Antibody Fv mutants against a bacterial XRE family transcriptional regulator

The site on this bacterial XRE family transcriptional regulator posed a problem of mixed chemistry. Lysines and acidic residues lay among hydrophobic side chains, across helices and a short loop, so a binder had to accommodate both charges while covering nonpolar surface. All structures and binding outcomes below were predicted computationally, and none was measured in an assay.

Target: MATFGEFLRSERDKKGLNQSDFGQEVGVIMTDLSKIENGRKKFPYSNFQKLAVFLNKDIEKLKNLYVADILVEEAHKYNCSDSVFSVAESQSKYLRNKNVKQGELEL

Starting Fv: VH: EVQLVESGGGLVQPGGSLRLSCAASGYTFSTYGINWVRQAPGKGLEWMGWIVTYNGFTIYADSVKGRFTFSLDTSKSTAYLQMNSLRAEDTAVYYCARLSNKNGLAYWGQGTLVTVSS VL: DIQMTQSPSSLSASVGDRVTITCKASQNTINDLAWYQQKPGKAPKALIYSASNLVSGVPYRFSGSGSGTDFTLTISSLQPEDFATYYCQQDMSDPWTFGQGTKVEIK

Predicted starting complex, target first:
Amino acid sequence: MATFGEFLRSERDKKGLNQSDFGQEVGVIMTDLSKIENGRKKFPYSNFQKLAVFLNKDIEKLKNLYVADILVEEAHKYNCSDSVFSVAESQSKYLRNKNVKQGELEL
Amino acid sequence: EVQLVESGGGLVQPGGSLRLSCAASGYTFSTYGINWVRQAPGKGLEWMGWIVTYNGFTIYADSVKGRFTFSLDTSKSTAYLQMNSLRAEDTAVYYCARLSNKNGLAYWGQGTLVTVSS
Amino acid sequence: DIQMTQSPSSLSASVGDRVTITCKASQNTINDLAWYQQKPGKAPKALIYSASNLVSGVPYRFSGSGSGTDFTLTISSLQPEDFATYYCQQDMSDPWTFGQGTKVEIK
């Protein structure tokens, strides 16, 4: 499984684009894109719709990969074992069942 | 309501040309790309490529590169498929389709039939 | 290109039967695999996304499983409206490719 930055680099390579050209298409300057691909800066969330269109990817898939980086970073910050992600999954299901608004219809 | 409507299909001779339209409605056109998929009679689905609706960037499947061109008229929320040098094997129903946020290609038009025959 | 091979190419089944359709990719797709249902004269309808996630509004008798190269669509109790052709599709890399289709017929 790749980090979000590694995913972006792979998609850029598949399209045959350098960082400058890819950045122009997704609204990120070249120096920022270099940092984002290497995990040193977060991709601007406001540009996610443009990114999803340019990559021809479901935006929810992109969101999940993006947020996974954040979750892993937080878990490592506190030196958690990987079991923390199982606990997070259980908590997420509990909260969804507790709330009157369940899930979201895509269509 | 998201809708895609293809038009422009018909009978054409080998070597001829035809332009298909995909009129989109019910959403902001620039926020989702348009994929083209065709299906020969009695056969399976073939992805032909797609176009980025905010800037016109295109990806083509090898089977159609050089002969087919995707384009846009953003003022009409419409994508076009220009087909040139048509061959009998291009006979198919042509669909345009759009991704949803998570459900893959969830929005399809009804299709338009192109028949390439003498 | 990633080639998608479905099996069987056709099957006959009775209402109430459990139906299993397989899809093999020539390269690792991780979980970037979708399933579509198509009835004669109609556009394909999305059933499953990301290998195992049910599209909103699709009956729970449909399920998807697998990852990497081997994927399965299961219909737990076949209904009259399920007689159709089913396609798997990978959206990991360009060109996107579909399986050859599996026609499910009444018998």

Numbering is sequential along each chain. Antibody residues are labelled heavy or light, and all others belong to the target. Each mutant was built from and compared with the reference, the best design up to that point.

(1) The heavy p.Tyr107Arg mutant was predicted to bind more weakly than the reference. Heavy Tyr107, in CDR-H3, had rested against the target's terminal Leu107. Arginine may be a poorer partner for that hydrophobic side chain, but the mutant could not be placed reliably on the target.

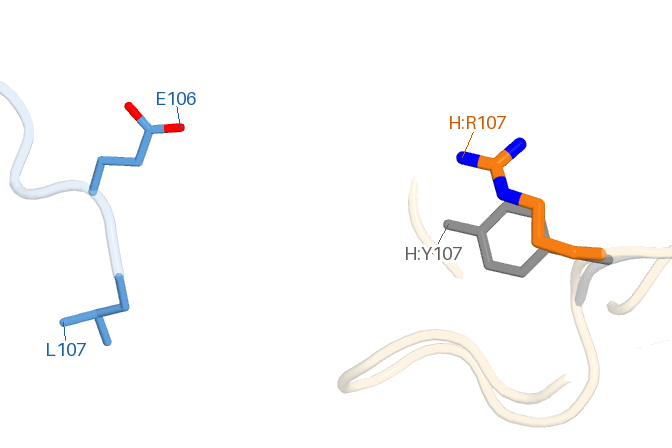
Heavy p.Tyr107Arg near target Glu106 and Leu107, with the old side chain gray, the new one orange and target residues blue. The close-ups each come from a single predicted structure, whose polar contacts are dashed; the text counts only contacts that most of the models share.

(2) With heavy p.Tyr54Glu, p.Asn55Ser and p.Leu99Tyr, predicted affinity diminished. In CDR-H2, heavy Tyr54 had hydrogen-bonded to the Glu25 backbone and packed against Lys50 and Val53, while heavy Asn55 also bonded to Glu25. Heavy Leu99, in CDR-H3, had covered the Asn56–Asp58 loop. A carboxylate near Glu25 could be repelled, although no dependable pose emerged and the three effects were inseparable.

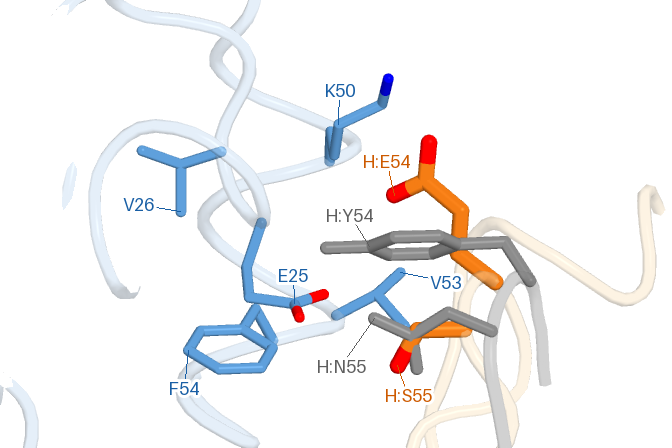
Heavy p.Tyr54Glu and p.Asn55Ser laid onto the earlier pose, with target Glu25, Val26, Lys50, Val53 and Phe54.

(3) For heavy p.Asn101Gly, modelled binding improved, and the mutant became the reference. Glycine gave up the asparagine's packing against Ile59 and Glu106 and its hydrogen bond to Glu106, but kept the backbone-to-backbone bonds with Ile59 and Glu60. The backbones of heavy Gly101 and Lys102 both gained bonds to Asp58. Removing the side chain probably let CDR-H3 settle around that carboxylate.

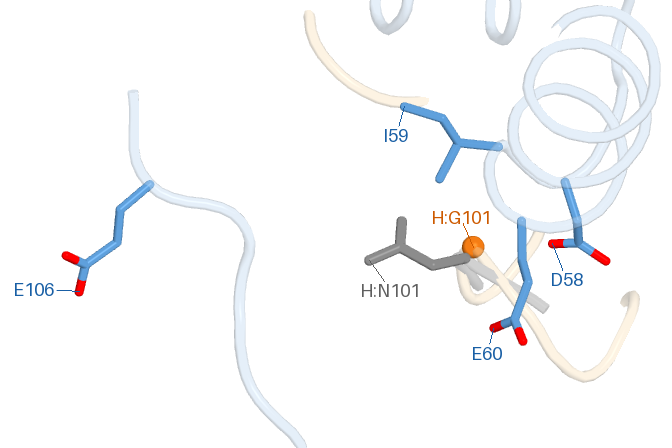
Heavy p.Asn101Gly with target Asp58, Ile59, Glu60 and Glu106.

(4) The mutant carrying heavy p.Val52Tyr, p.Phe57Tyr and p.Leu99Asp was predicted to bind far more weakly. Heavy Val52 and Phe57, in CDR-H2, had both packed against Phe54. Added bulk there, or an aspartate replacing heavy Leu99 beside Asp58, could have been responsible, but the modelled complex was too uncertain to tell.

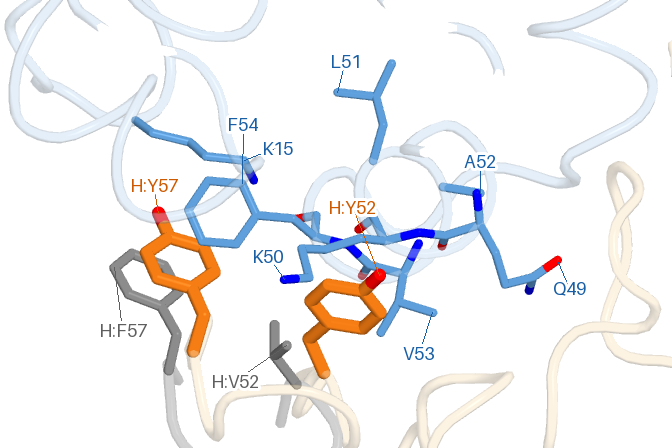
Heavy p.Val52Tyr and p.Phe57Tyr laid onto the earlier pose, with target Lys15 and Gln49 through Phe54.

(5) With heavy p.Asn35Ser, predicted affinity fell sharply, and no reliable pose remained. Heavy Asn35, in CDR-H1, had hydrogen-bonded to Asn56. Serine is also polar but shorter, suggesting that this contact needed the reach of the amide.

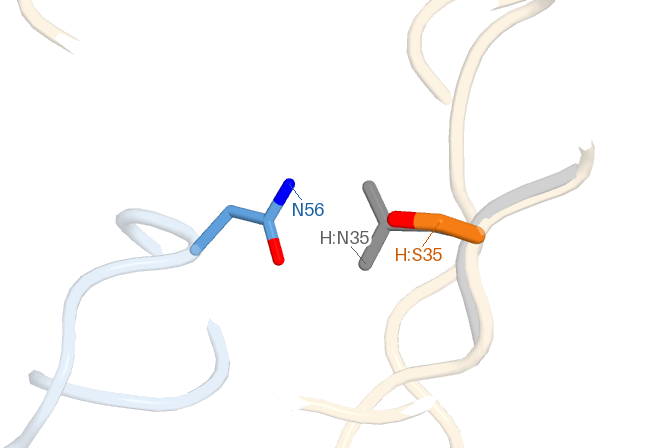
Heavy p.Asn35Ser laid onto the earlier pose, with target Asn56.

(6) For light p.Met92Glu, modelled binding remained about the same, and the reference was kept. This CDR-L3 position retained its backbone bond to Lys57 and gained a backbone bond and a salt bridge to Lys14. The new carboxylate also approached Glu11, so attraction and repulsion may have cancelled.

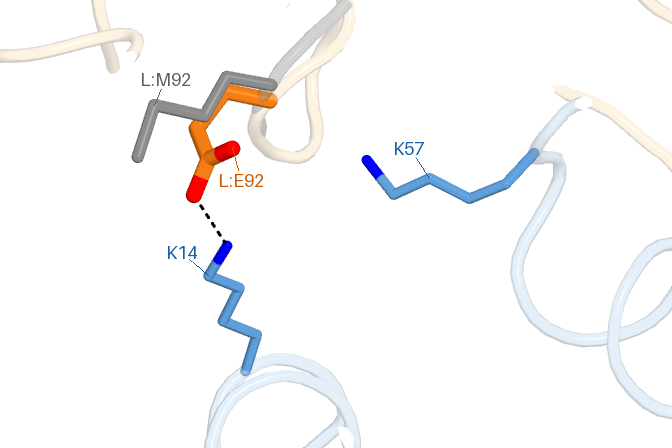
Light p.Met92Glu with target Lys14 and Lys57.

(7) The mutant combining heavy p.Thr31Asp, heavy p.Trp50Thr and light p.Pro95Leu was predicted to bind more tightly and became the reference. Heavy Asp31, in CDR-H1, preserved the threonine's packing and backbone bond with Gln49. Heavy Thr50, in CDR-H2, still touched Asn56 but lost the tryptophan's contacts with Phe54 and Leu55. Neither residue at light 95 engaged the target steadily. Nearby, light Asp94 gained a salt bridge to Lys15 while nearing Glu11, and the light Met92 backbone switched from Lys57 to Lys14. CDR-L3 may have seated better, though no single mutation could be credited.

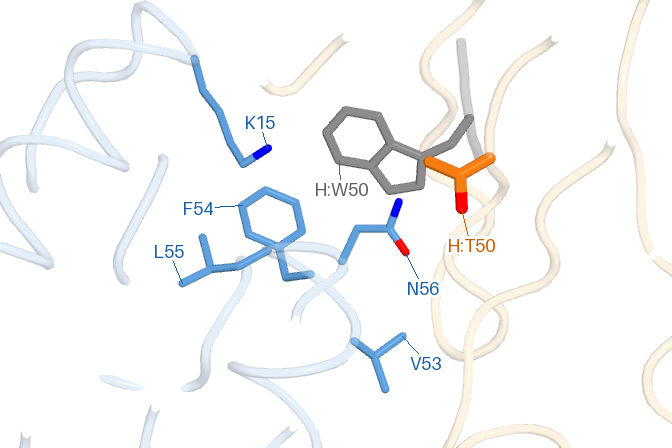
Heavy p.Trp50Thr with target Lys15 and Val53 through Asn56.

(8) With heavy p.Phe57Gly, p.Leu99Phe and p.Gly101Val, predicted affinity dropped steeply. The first mutation removed a ring that had lain against Phe54. The others added bulk where CDR-H3 met Asn56 through Glu60. Lost packing and crowding were both plausible, but no trustworthy pose distinguished them.

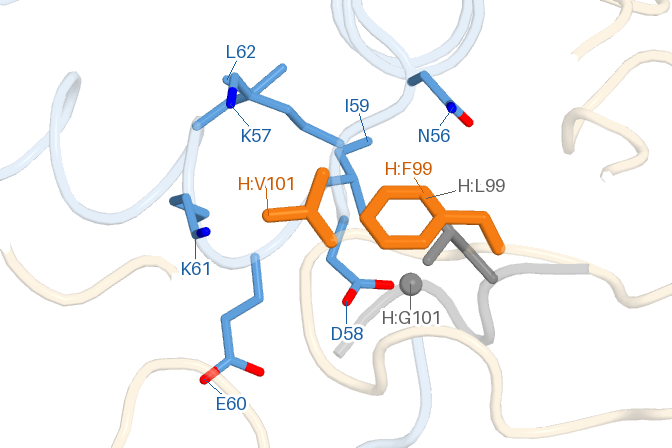
Heavy p.Gly101Val and p.Leu99Phe laid onto the earlier pose, with target Asn56 through Leu62.

(9) For heavy p.Asn55Ser with light p.Asp91Ser and p.Met92Glu, modelled binding improved, and this mutant became the reference. Heavy Ser55 still bonded to Glu25, and light Ser91 and Glu92 kept the backbone bonds to Lys57 and Lys14, respectively. The gains appeared elsewhere: heavy Tyr54 packed against Glu25, and light Asp32, in CDR-L1, added a salt bridge to Lys57 and packing against Lys61. The mutations may have acted by letting their neighbours fit more closely, but their individual shares were unresolved.

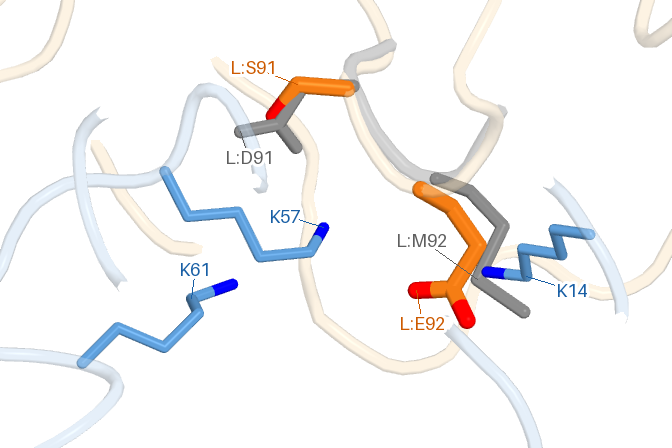
Light p.Met92Glu and p.Asp91Ser with target Lys14, Lys57 and Lys61.

(10) The mutant with heavy p.Gly104Asp, light p.Tyr49Asn and light p.Trp96Ile was predicted to bind far more weakly and could not be positioned with confidence. The heavy Gly104 backbone had bonded to Asp58, so an aspartate there risked repulsion. Light Trp96, in CDR-L3, had covered Asn56, which the smaller isoleucine might do less well. Light Tyr49, in the framework, had made no consistent contact.

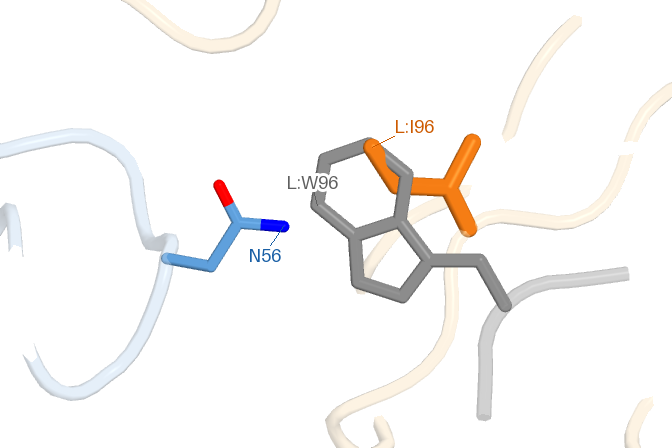
Light p.Trp96Ile with target Asn56.

(11) With heavy p.Asp31Pro, predicted affinity diminished. Proline preserved both the packing and the backbone bond with Gln49, but heavy Tyr54 lost its packing against Glu25. A more constrained CDR-H1 may have disturbed the adjacent CDR-H2, as the local contacts did not explain the decline.

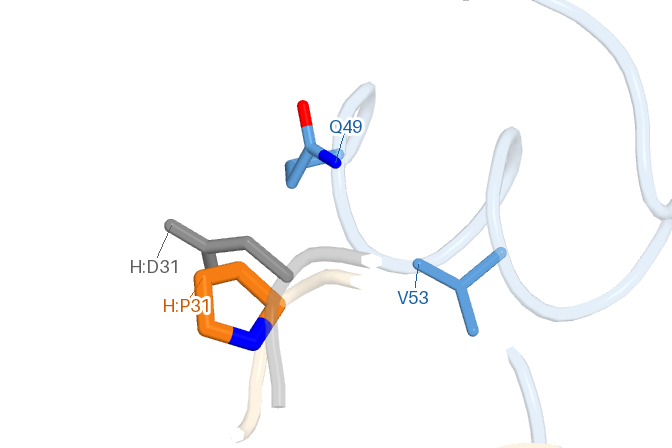
Heavy p.Asp31Pro with target Gln49 and Val53.

(12) For heavy p.Thr53Pro, p.Leu99Phe and p.Gly101Val, modelled binding deteriorated greatly, leaving no reliable pose. Heavy Thr53 had only grazed Val53, although proline could reshape CDR-H2. The other two mutations were shared with mutant 8, which made crowding against the Asn56–Glu60 stretch a likely common cause.

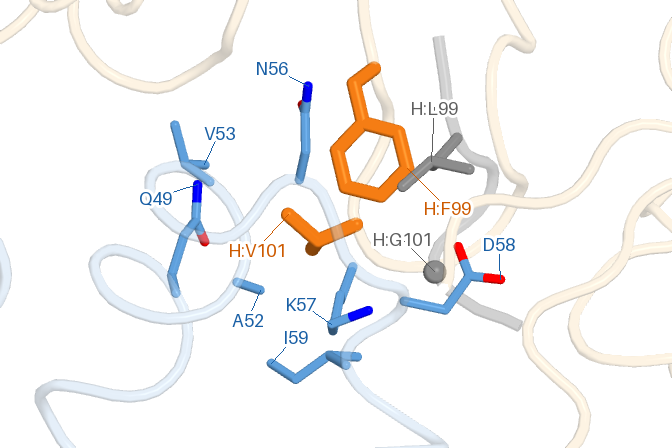
Heavy p.Gly101Val and p.Leu99Phe with target Gln49, Ala52, Val53 and Asn56 through Ile59.

(13) The mutant bearing heavy p.Phe57Tyr, heavy p.Leu99Val and light p.Asp32Tyr was predicted to bind far more weakly. Tyrosine at light 32 could not reproduce the salt bridges to Lys57 and Lys61. The heavy mutations added a hydroxyl near Phe54 and shortened the side chain covering Asn56–Asp58. With the pose uncertain, any of these could have contributed.

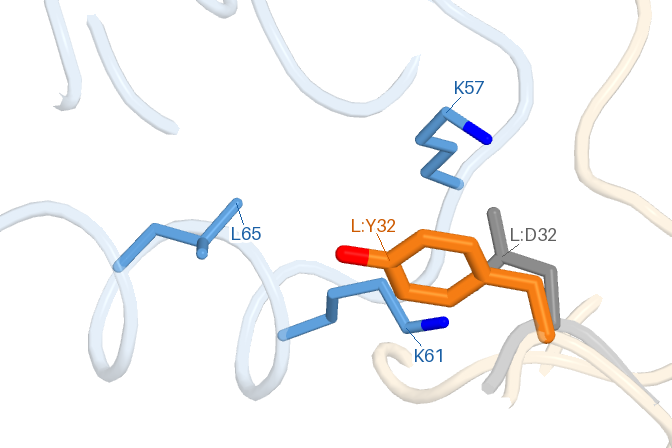
Light p.Asp32Tyr laid onto the earlier pose, with target Lys57, Lys61 and Leu65.

(14) With heavy p.Ser30Trp, p.Thr50Gln and p.Tyr54Met, predicted affinity fell markedly. Heavy Trp30, like the serine, only brushed Val53, while heavy Gln50 added a hydrogen bond to Asn56. Heavy Met54 kept contact with Lys50 but lost the tyrosine's bonds to the Glu25 and Lys50 backbones and its packing against Glu25 and Val53. Light Asp32 also stopped packing against Lys61. Loss of the tyrosine's ring and hydroxyl was the most apparent explanation, though it was not tested alone.

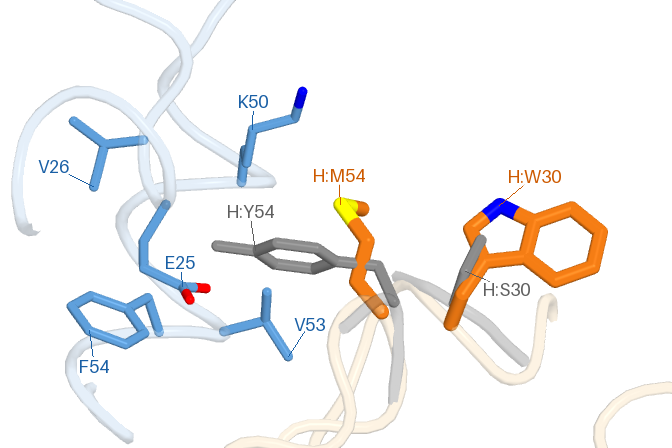
Heavy p.Tyr54Met and p.Ser30Trp with target Glu25, Val26, Lys50, Val53 and Phe54.

(15) For heavy p.Gly33Ser with light p.Ser50Asn and p.Asp94Ser, modelled binding deteriorated. Heavy Ser33 bonded to the Val53 backbone and light Asn50 to Lys61, where the original residues had made little or no contact. Light Ser94 avoided the like charge of Glu11 but lost the Lys15 salt bridge, scarcely reaching Lys14 or Lys15. That ion pair may have been worth more than the new hydrogen bonds.

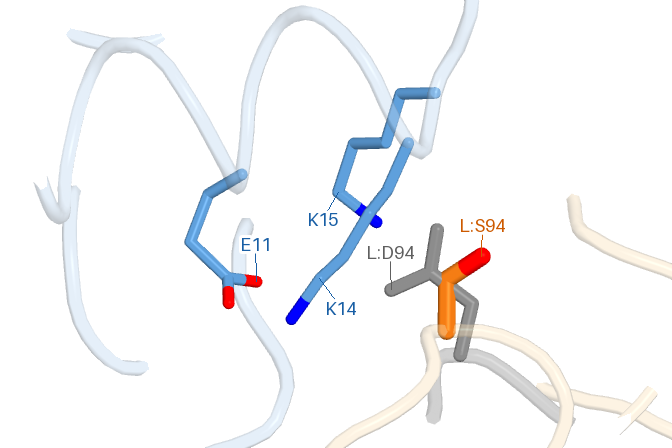
Light p.Asp94Ser with target Glu11, Lys14 and Lys15.

(16) The heavy p.Gly101Lys mutant was predicted to bind far more weakly. Lysine kept the backbone bonds with Ile59 and Glu60 and packed against Ile59. However, the backbones of heavy 101 and 102 lost their bonds to Asp58, and heavy Leu99 lost its packing there. As with the original asparagine, a side chain here appeared to hinder the fit around Asp58, even when oppositely charged.

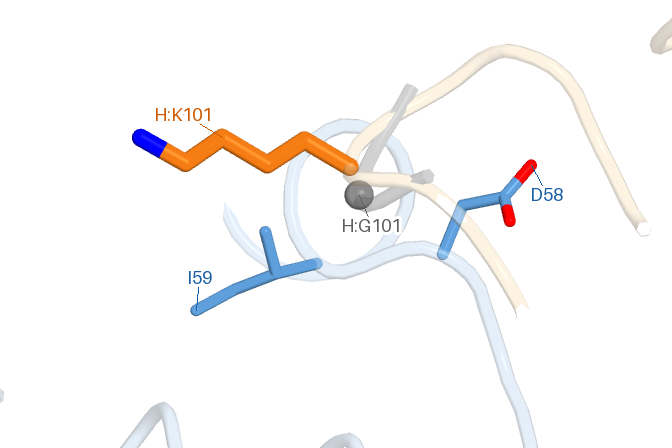
Heavy p.Gly101Lys with target Asp58 and Ile59.

(17) With heavy p.Thr50Trp, heavy p.Leu99Tyr and light p.Glu92Asp, predicted affinity was greatly diminished. Heavy Trp50 regained Phe54 and Leu55, and the backbones of light Asp92 and Ile30 added bonds to Lys57 and Lys61, respectively. Heavy Tyr99 bonded to the Asn56 backbone but no longer covered Asp58, and heavy Gly101 lost its bonds to Asp58, Ile59 and Glu60. The larger ring may have displaced CDR-H3, outweighing the additions.

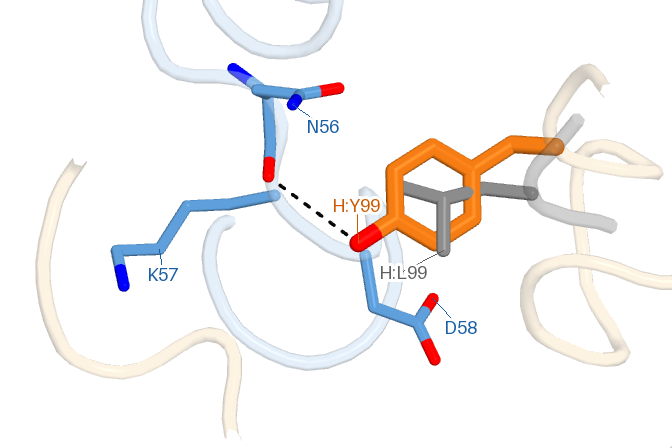
Heavy p.Leu99Tyr with target Asn56, Lys57 and Asp58.

(18) For heavy p.Asn35His, p.Gly101Asn and p.Lys102Gln, modelled binding deteriorated severely, and no dependable pose was obtained. The mutations replaced the amide that had bonded to Asn56, restored a side chain at heavy 101, and removed the positive charge lying against Glu60. The first two positions had proved sensitive individually, but the contribution of the third remained unknown.

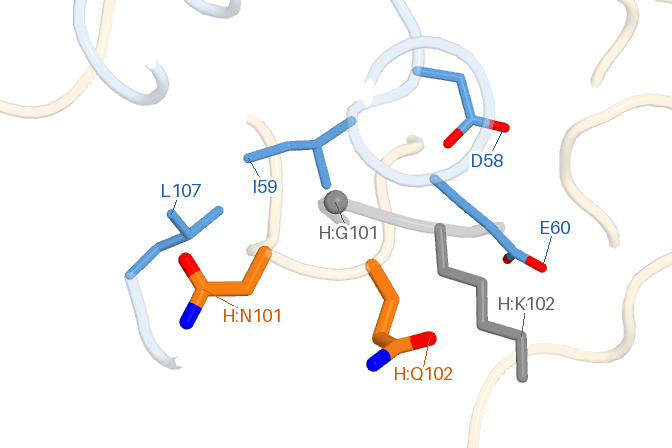
Heavy p.Gly101Asn and p.Lys102Gln with target Asp58, Ile59, Glu60 and Leu107.

Mutant 9 was the best design overall, with a confidently modelled interface and predicted binding far better than that of the starting Fv. It carried heavy p.Thr31Asp, p.Trp50Thr, p.Asn55Ser and p.Asn101Gly, and light p.Asp91Ser, p.Met92Glu and p.Pro95Leu.

Final Fv: VH: EVQLVESGGGLVQPGGSLRLSCAASGYTFSDYGINWVRQAPGKGLEWMGTIVTYSGFTIYADSVKGRFTFSLDTSKSTAYLQMNSLRAEDTAVYYCARLSGKNGLAYWGQGTLVTVSS VL: DIQMTQSPSSLSASVGDRVTITCKASQNTINDLAWYQQKPGKAPKALIYSASNLVSGVPYRFSGSGSGTDFTLTISSLQPEDFATYYCQQSESDLWTFGQGTKVEIK

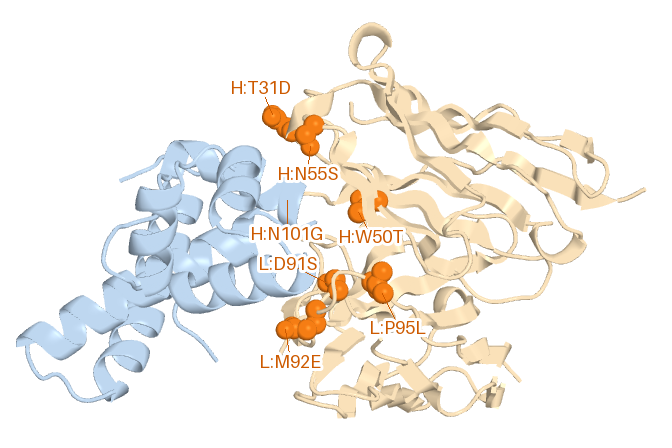
The final complex, with the target pale blue, the binder pale orange and side chains differing from the start as orange spheres.

The predictions favored a close fit around target Asn56 through Glu60. The clearest preferences, each supported by single mutations, were glycine at heavy 101, which allowed backbone bonding to Asp58, and asparagine at heavy 35, which reached Asn56. Heavy Thr50, Leu99, Lys102 and Gly104 and light Trp96 completed that fit. Every replacement of heavy Leu99 accompanied weaker predicted binding, though always alongside other mutations.

On the flanks, the evidence came mainly from combined mutations. It favored the ring and hydroxyl of heavy Tyr54 between Glu25 and Val53, a hydrogen-bonding residue at heavy 55, and nonpolar heavy Val52 and Phe57 against Phe54. Acidic residues at light 32 and 94 suited Lys57, Lys61 and Lys15. The predictions argued against proline at heavy 31, arginine at heavy 107, and added bulk or negative charge beside Asp58. Extra contacts elsewhere did not compensate when the CDR-H3 backbone lost its hold on the target.